An arginine near the start of the target chain is the most distinctive residue of this site: a long, positively charged side chain set in a strand, with aspartates nearby and nonpolar surface on either side. The target is a Clan AA aspartic protease from the Bacteroidota/Chlorobiota group, possibly one domain of a larger protein, and the binder is a nanobody. Structures and outcomes here are all computed, and no binding has been measured.

Target sequence: MGLIGRVTADREARIPLRVRLGEGTERDVDAVIDTGFNGVLGLPTRLIEELGFARVGRERMLLANGEFHFARIYRAIVDLEDRACSVRAVEAGEPLAGMGLLWEHELCIQCIDGGQVDLERLS
Starting nanobody: QVQLQESGGGLVQAGGSLRLSCAASGSISSMRALTWYRQAPGKQREWVATMLLYGITDYASSVEGRFTLSRDNAKNTVYLQMNSLKPEDTAVYYCNLIRKRQKYWGQGTQVTVSS

The two are predicted to dock like this:
Amino acid sequence: MGLIGRVTADREARIPLRVRLGEGTERDVDAVIDTGFNGVLGLPTRLIEELGFARVGRERMLLANGEFHFARIYRAIVDLEDRACSVRAVEAGEPLAGMGLLWEHELCIQCIDGGQVDLERLS
Amino acid sequence: QVQLQESGGGLVQAGGSLRLSCAASGSISSMRALTWYRQAPGKQREWVATMLLYGITDYASSVEGRFTLSRDNAKNTVYLQMNSLKPEDTAVYYCNLIRKRQKYWGQGTQVTVSS
């Protein structure tokens, strides 16, 4: 997967992702890269409800502050360049790209306003 | 290899408009990013605006609301429409194109805004 994003004025690294339920309606999201999140994808509740993503379970997650959080798990499809990947998404306050999505990629972030974020598949 | 040709610079009075072009020698339909930078004499190069996949655009706070990115895939060109120009916008403007794993730079085009 070869994606390019940028660092925002709020000092967040973001990348564009295309998400969908199946062959139907898709949404483009501007996901925050979160290396402290070991899952794949976070999606906002509003988007989950709007598109009707299927709940497939729940999972207890240990947050960076040491607290546990129960998260609803949904099935989503992420278009990565020209491939569609079926992934698990957690309910989140904003779109998140976790280590599960970044797996087997090199991530380079220029940590400056408008800095480039470069996500390049290894090998 | 992709070559970039910037154009559209010039001298303009404050409050005026210019449209910069960044024309590529190959298709831009597969581009991952196109970014405009600018550099005024004696200053460091400054990020201006970025066009990403899926219609995502972002602008430096100093130009937001005044500058607009657009593209014409048939002409393999990305435009930077600059409105309400100020003397502080005076700089050489550079475009940078990322296509697959390659980065390409233009030579720059001078924009001069007189008061």

Numbering runs sequentially along each chain. The arginine is the target's Arg6. In the starting model the binder's Asp58, in CDR2, forms a salt bridge with it. Elsewhere in CDR2, Leu52 lies against the target's Ile4 and Gly5, Leu53 against Pro16, Ile56 against Pro16 and Asp30, and Tyr54 across Pro16, Leu17, Arg18 and Asp28. From CDR1, Arg32 reaches the backbone of Gly2 and pairs with Glu81, while Ala33 meets Ile4. In CDR3, Ile98 covers Ile4 and Gln116, Arg101 pairs with Glu120, and Lys103 hydrogen-bonds to Gln116. Each mutant below is compared with the best design so far, called the reference.

The first mutant carries two CDR2 swaps, isoleucine in place of Leu53 and threonine in place of Tyr54. It is predicted to bind more weakly, and the reference stands. Leu53 sits on the target's Pro16 and Tyr54 spans Pro16 to Asp28; the model settles on no reliable placement for either replacement. Threonine is probably too small to cover what the tyrosine ring covers, though the pair cannot be separated.

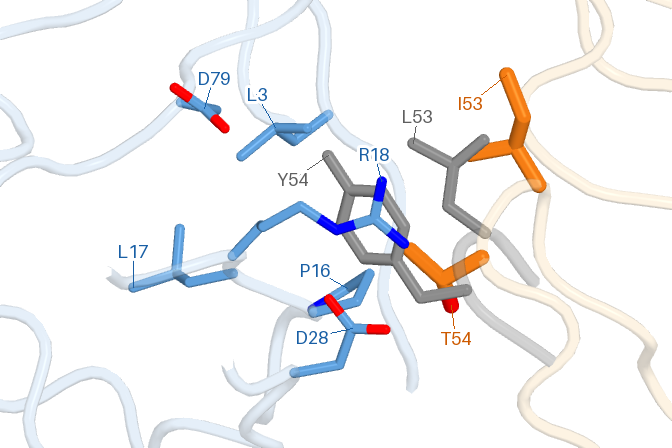
Isoleucine in place of Leu53 and threonine in place of Tyr54, laid onto the reference's pose, with the old side chains gray, the new ones orange and target residues including Pro16, Leu17, Arg18 and Asp28 blue. Throughout, dashed lines are the polar contacts of just the one model drawn; a bond that most other predictions lack is treated as absent in the text.

The next mutant has a single swap, lysine in place of Tyr54. It scores below the reference, which is kept. The tyrosine's contacts with the target's Pro16, Leu17, Arg18 and Asp28 are not reliably replaced. Lysine could in principle attract Asp28, but it has no aromatic ring and brings a positive charge close to Arg18, a likely drawback.

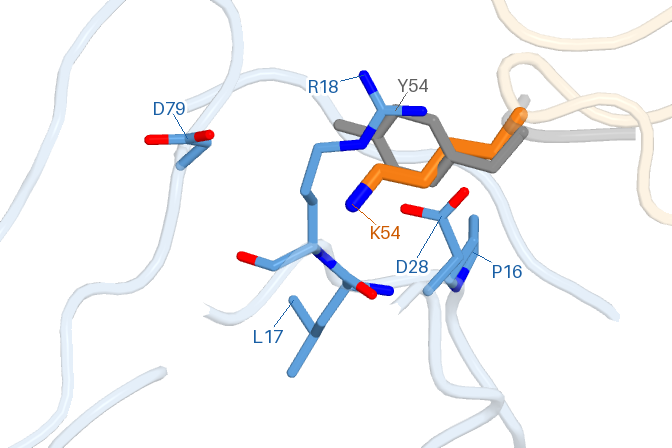
Lysine in place of Tyr54, laid onto the reference's pose, near the target's Pro16, Leu17, Arg18 and Asp28.

Isoleucine in place of Leu52, also in CDR2, is the next swap. It is predicted to impair binding, so Leu52 stays. Leucine packs against the target's Ile4 and Gly5, and the isoleucine mutant yields no dependable pose. The two side chains match in size and polarity, so the contacts do not explain the loss; the difference in branching may matter.

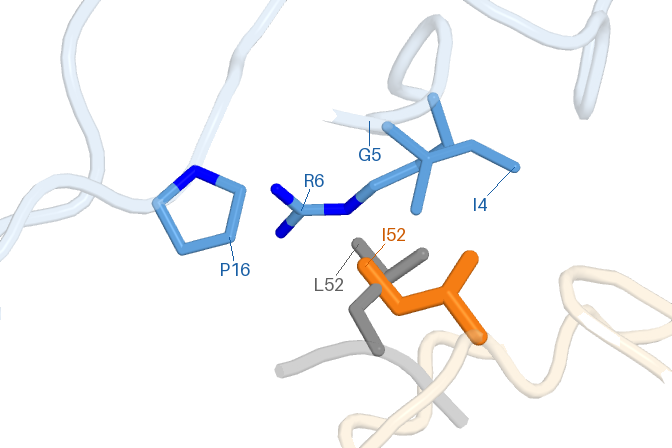
Isoleucine in place of Leu52, near the target's Ile4, Gly5, Arg6 and Pro16.

Another CDR2 double mutant has glutamine in place of Tyr54 and proline in place of Asp58. It scores below the reference and is set aside. The swaps put at risk both the tyrosine's broad contact and the salt bridge from Asp58 to the target's Arg6, and neither new residue is placed with confidence. Proline has no charge to offer Arg6, which may contribute, but the shares of the two swaps are unknown.

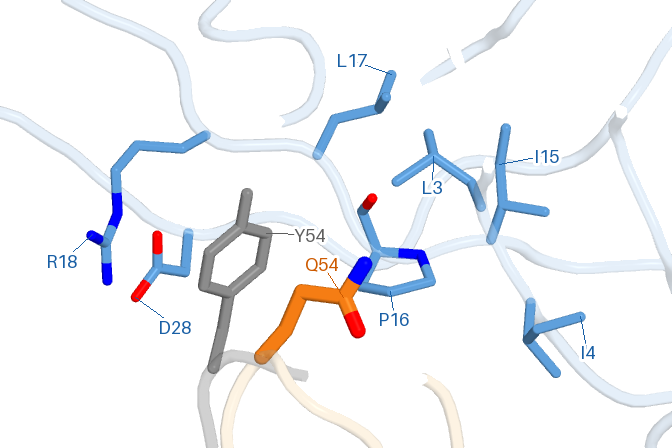
Glutamine in place of Tyr54, laid onto the reference's pose, near the target's Pro16, Leu17, Arg18 and Asp28.

Phenylalanine in place of Leu53 is then combined with asparagine in place of Asp58. This mutant is predicted to bind more weakly, leaving the reference unchanged. Leu53 rests on the target's Pro16, Asp58 pairs with Arg6, and the prediction is unsure of both replacements. Asparagine lacks the charge needed for a salt bridge, a plausible cost, yet the bulkier phenylalanine could be equally to blame.

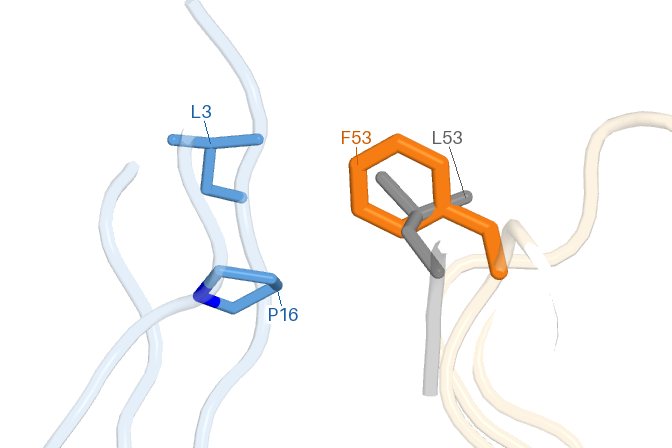
Phenylalanine in place of Leu53, laid onto the reference's pose, near the target's Leu3 and Pro16.

In CDR3, the next mutant places leucine in place of Ile98. Binding is predicted to be impaired, and isoleucine is retained. Ile98 lies over the target's Ile4 and Gln116; with leucine, the pose becomes uncertain. Size and greasiness hardly change, so the contacts give no clear reason, and side-chain shape is only a possible one.

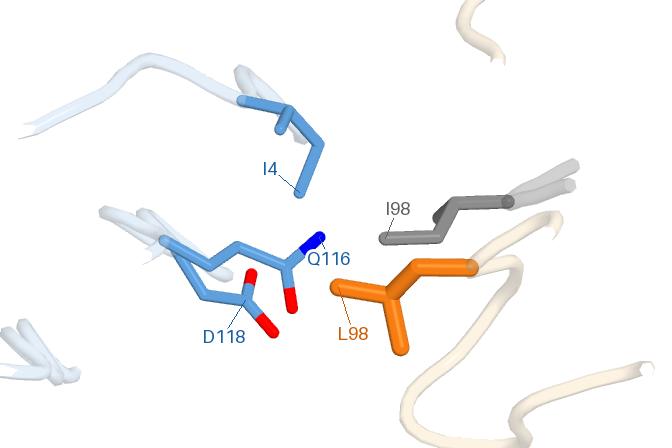
Leucine in place of Ile98, near the target's Ile4, Gln116 and Asp118.

Histidine in place of Asp58 is tried alone. It is predicted to improve binding by a large margin and becomes the new reference. Asp58 forms a salt bridge with the target's Arg6; His58 still packs on Arg6 but hydrogen-bonds to Asp30. The binder's Thr35 and Thr50 now hydrogen-bond to Arg6, and Trp47 packs on it while giving up Asp113. Probably the gain comes from removing a negative charge near Asp30 while keeping a polar ring.

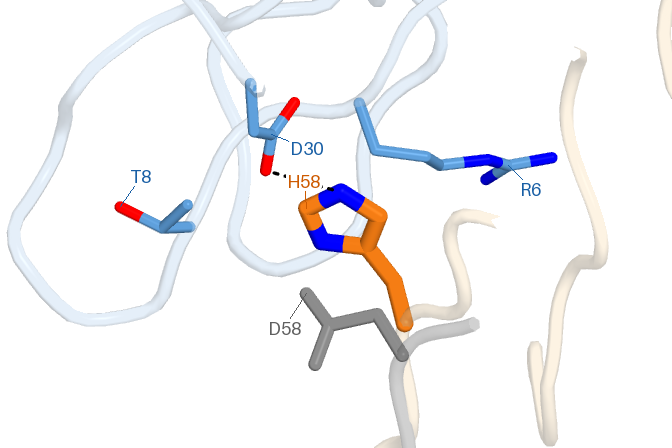
Histidine in place of Asp58, near the target's Arg6, Thr8 and Asp30.

Two neighbouring CDR3 residues change next: glycine in place of Lys100 and lysine in place of Arg101. This mutant scores above the reference, and both swaps are carried forward. Residue 100 has only marginal contact with the target's Met1 before and after. Arg101 has a salt bridge with Glu120, whereas Lys101 shows only slight contact with Glu120 and Met1. The listed contacts therefore do not account for the gain, and neither swap can be credited alone.

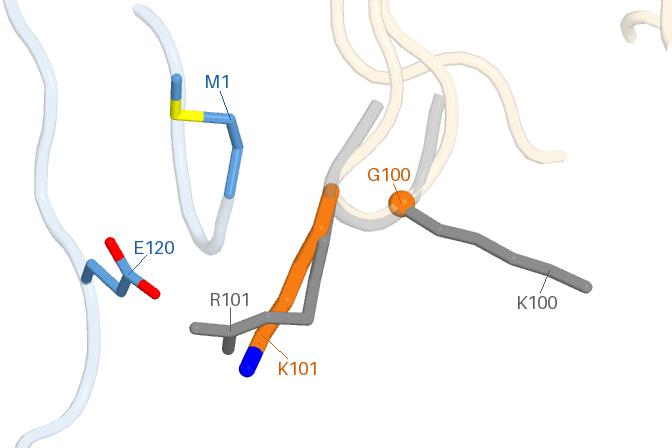
Glycine in place of Lys100 and lysine in place of Arg101, near the target's Met1 and Glu120.

Back in CDR2, asparagine in place of Thr50 joins leucine in place of His58. The mutant is predicted to bind far more weakly, and the reference holds. Thr50 and His58 both contact the target's Arg6, and His58 also hydrogen-bonds to Asp30; neither replacement has a trustworthy pose. Leucine cannot form hydrogen bonds through its side chain, which likely hurts here, although the effect of asparagine is not isolated.

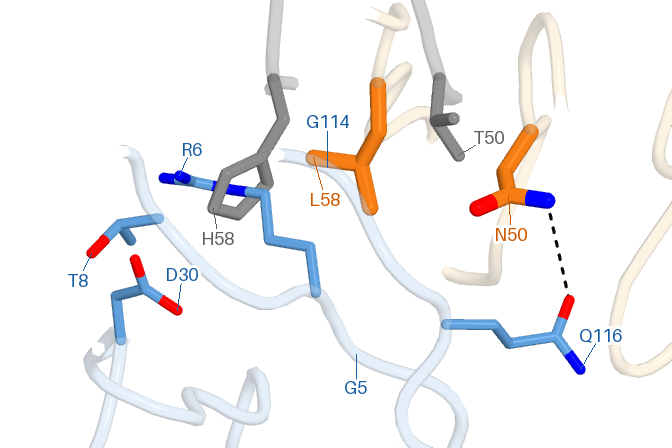
Asparagine in place of Thr50 and leucine in place of His58, near the target's Arg6, Asp30 and Gly114.

Aspartate in place of His58 reverses the earlier swap in the present background. It scores below the reference, so histidine remains. The salt bridge to the target's Arg6 returns, but the hydrogen bond to Asp30 goes, as do those from Thr35 and Thr50 to Arg6. Trp47 shifts from Arg6 back to Asp113. One salt bridge seems not to compensate for this lost polar network.

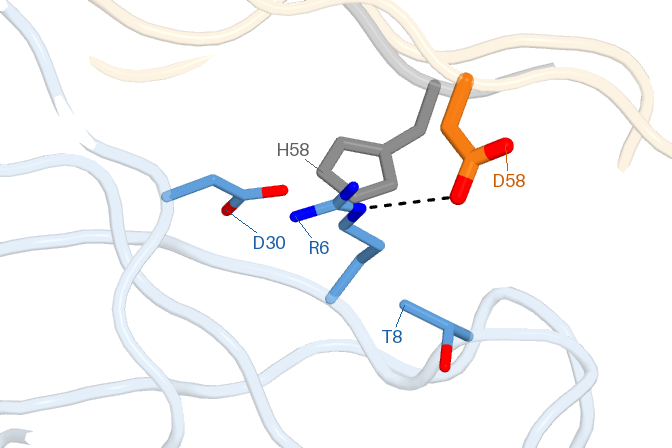
Aspartate in place of His58, near the target's Arg6, Thr8 and Asp30.

A further CDR2 mutant has arginine in place of Leu52 and tyrosine in place of Ile56. Binding is predicted to be strongly impaired, and neither swap is kept. Leu52 packs on the target's Ile4, Gly5 and Pro16, Ile56 on Pro16 and Asp30, and both contacts lose their reliable pose. A charged arginine is probably ill suited to that nonpolar surface; tyrosine's part remains unknown.

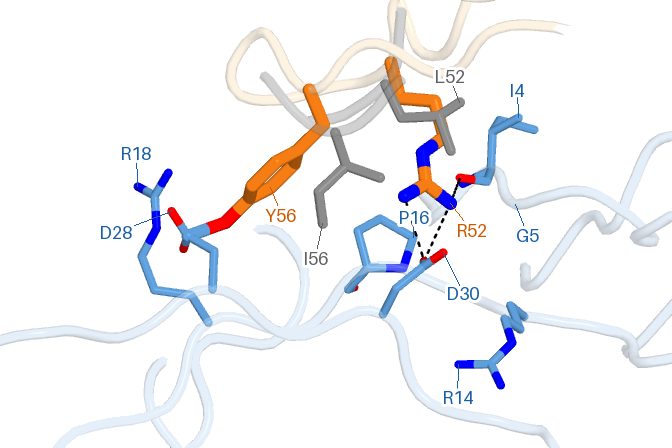
Arginine in place of Leu52 and tyrosine in place of Ile56, near the target's Ile4, Gly5, Pro16 and Asp30.

Asparagine in place of Arg32, in CDR1, is paired with leucine in place of Ile56. This mutant is predicted to bind more weakly, and the reference persists. Asn32 keeps the hydrogen bond to the backbone of the target's Gly2 but no longer packs on Gly2 and Ile4. Leu56 retains its contacts with Pro16 and Asp30. The shorter, uncharged asparagine is thus the likelier weakness, though not a proven one.

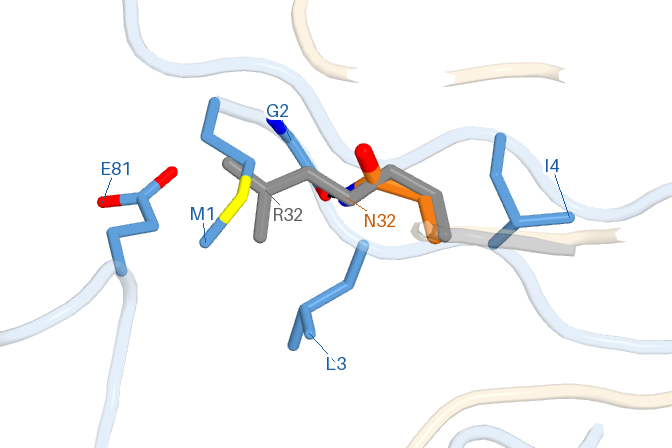
Asparagine in place of Arg32, near the target's Met1, Gly2, Ile4 and Glu81.

Lysine in place of Arg32 is combined with phenylalanine in place of His58. The mutant scores far below the reference and is dropped. Arg32 holds the target's Gly2 and Ile4, His58 holds Arg6 and Asp30, and neither replacement is confidently placed. Phenylalanine keeps an aromatic ring but cannot hydrogen-bond to Asp30, a probable cause, while lysine's effect stays unresolved.

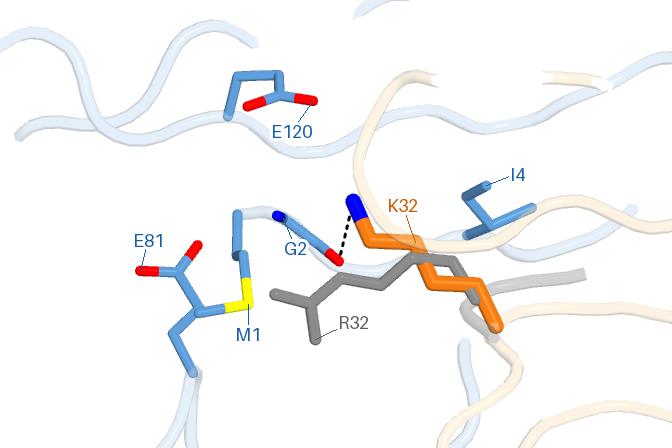
Lysine in place of Arg32, near the target's Met1, Gly2, Ile4 and Glu81.

The same lysine in place of Arg32 now appears with glutamate in place of Lys103, in CDR3. This mutant is predicted to bind more tightly and becomes the reference with both swaps. Lys32 preserves the contacts with the target's Gly2 and Ile4 and adds a hydrogen bond to the backbone of Met1. Glu103 packs on Met1, where Lys103 had no steady contact, and the binder's Tyr37 gains a hydrogen bond to Arg6. Lysine's retained positive charge may help, but the two swaps share the credit.

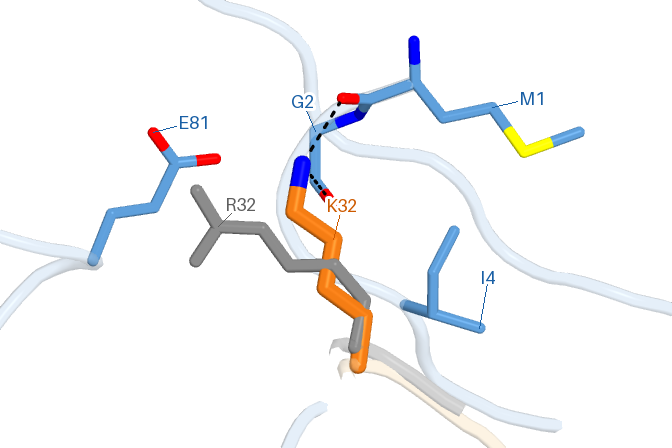
Lysine in place of Arg32, near the target's Met1, Gly2, Ile4 and Glu81.

Arginine in place of Gly100 and arginine in place of Lys101 make the next CDR3 mutant. It is predicted to impair binding severely, and the reference stays. Lys101 has a salt bridge with the target's Glu120 that Arg101 does not form, and Arg100 adds only marginal contact with Met1. Lys32 and Glu103 also lose contacts with Met1. Two bulky, charged neighbours may crowd this loop, but which one matters more is unclear.

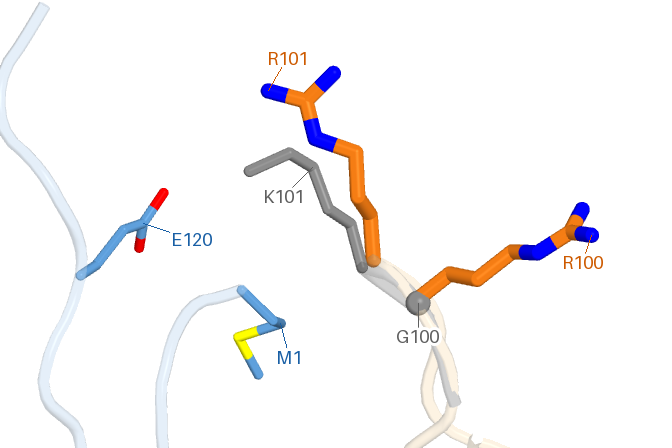
Arginine in place of Gly100 and arginine in place of Lys101, near the target's Met1 and Glu120.

Serine in place of Ala33, in CDR1, accompanies glutamate in place of Tyr54. The mutant scores far below the reference, which is retained. Ser33 has a looser hold on the target's Ile4, and Glu54 keeps only slight contact with Asp28, losing Pro16, Leu17 and Arg18. Contacts from Tyr37, Lys101 and Glu103 vanish too. Glutamate's negative charge near Asp28 is a likely problem, though serine may add to it.

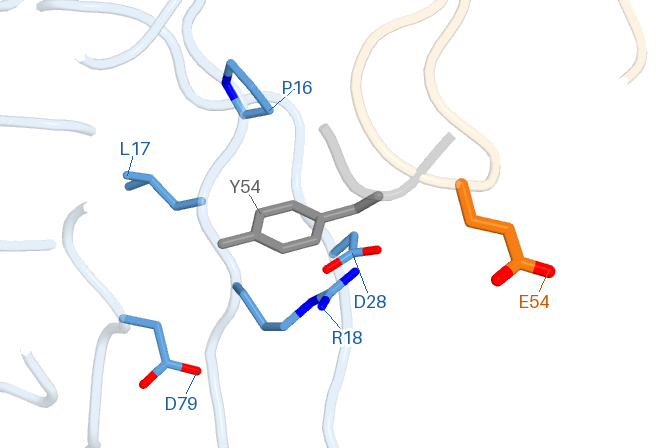
Glutamate in place of Tyr54, near the target's Pro16, Leu17, Arg18 and Asp28.

The overall best design is therefore the mutant with Lys32 and Glu103, which also carries His58, Gly100 and Lys101. It is predicted to bind far more tightly than the starting nanobody, with a confidently modelled interface.

Best design: QVQLQESGGGLVQAGGSLRLSCAASGSISSMKALTWYRQAPGKQREWVATMLLYGITHYASSVEGRFTLSRDNAKNTVYLQMNSLKPEDTAVYYCNLIRGKQEYWGQGTQVTVSS

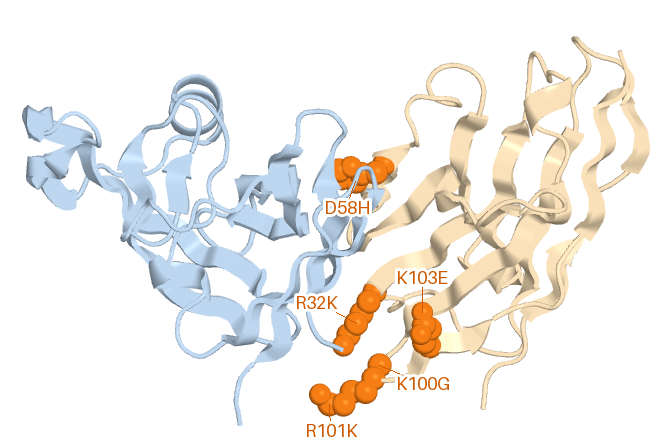
The whole complex, with the target pale blue, the binder pale orange and the side chains that differ from the start shown as orange spheres.

For this target, the predictions favor a polar centre framed by nonpolar contacts. Position 58 is the clearest case: histidine, touching Arg6 and hydrogen-bonding to Asp30, outscores aspartate in two backgrounds. Leucine, phenylalanine, asparagine and proline all appear in losing mutants, but always beside another swap. Thr35, Thr50 and Tyr37 support the centre through hydrogen bonds to Arg6.

Position 54 favors tyrosine, broad and aromatic, over Pro16, Leu17, Arg18 and Asp28. Lysine fails there alone; threonine, glutamine and glutamate fail in combinations. Position 52 favors leucine, since even isoleucine alone is worse, and position 98 favors isoleucine over leucine. Leu53 and Ile56 supply nonpolar contact with Pro16, but their replacements are tested only in pairs.

Around Met1 and Gly2, a long, positively charged side chain at position 32 looks suitable, with lysine successful alongside Glu103. In CDR3, glycine at 100 with lysine at 101 is favored over the bulkier charged pairs tried, although contacts explain this only partly. The predictions advise against charge on the nonpolar patch, loss of the ring at 54, and loss of the hydrogen bond to Asp30 at 58.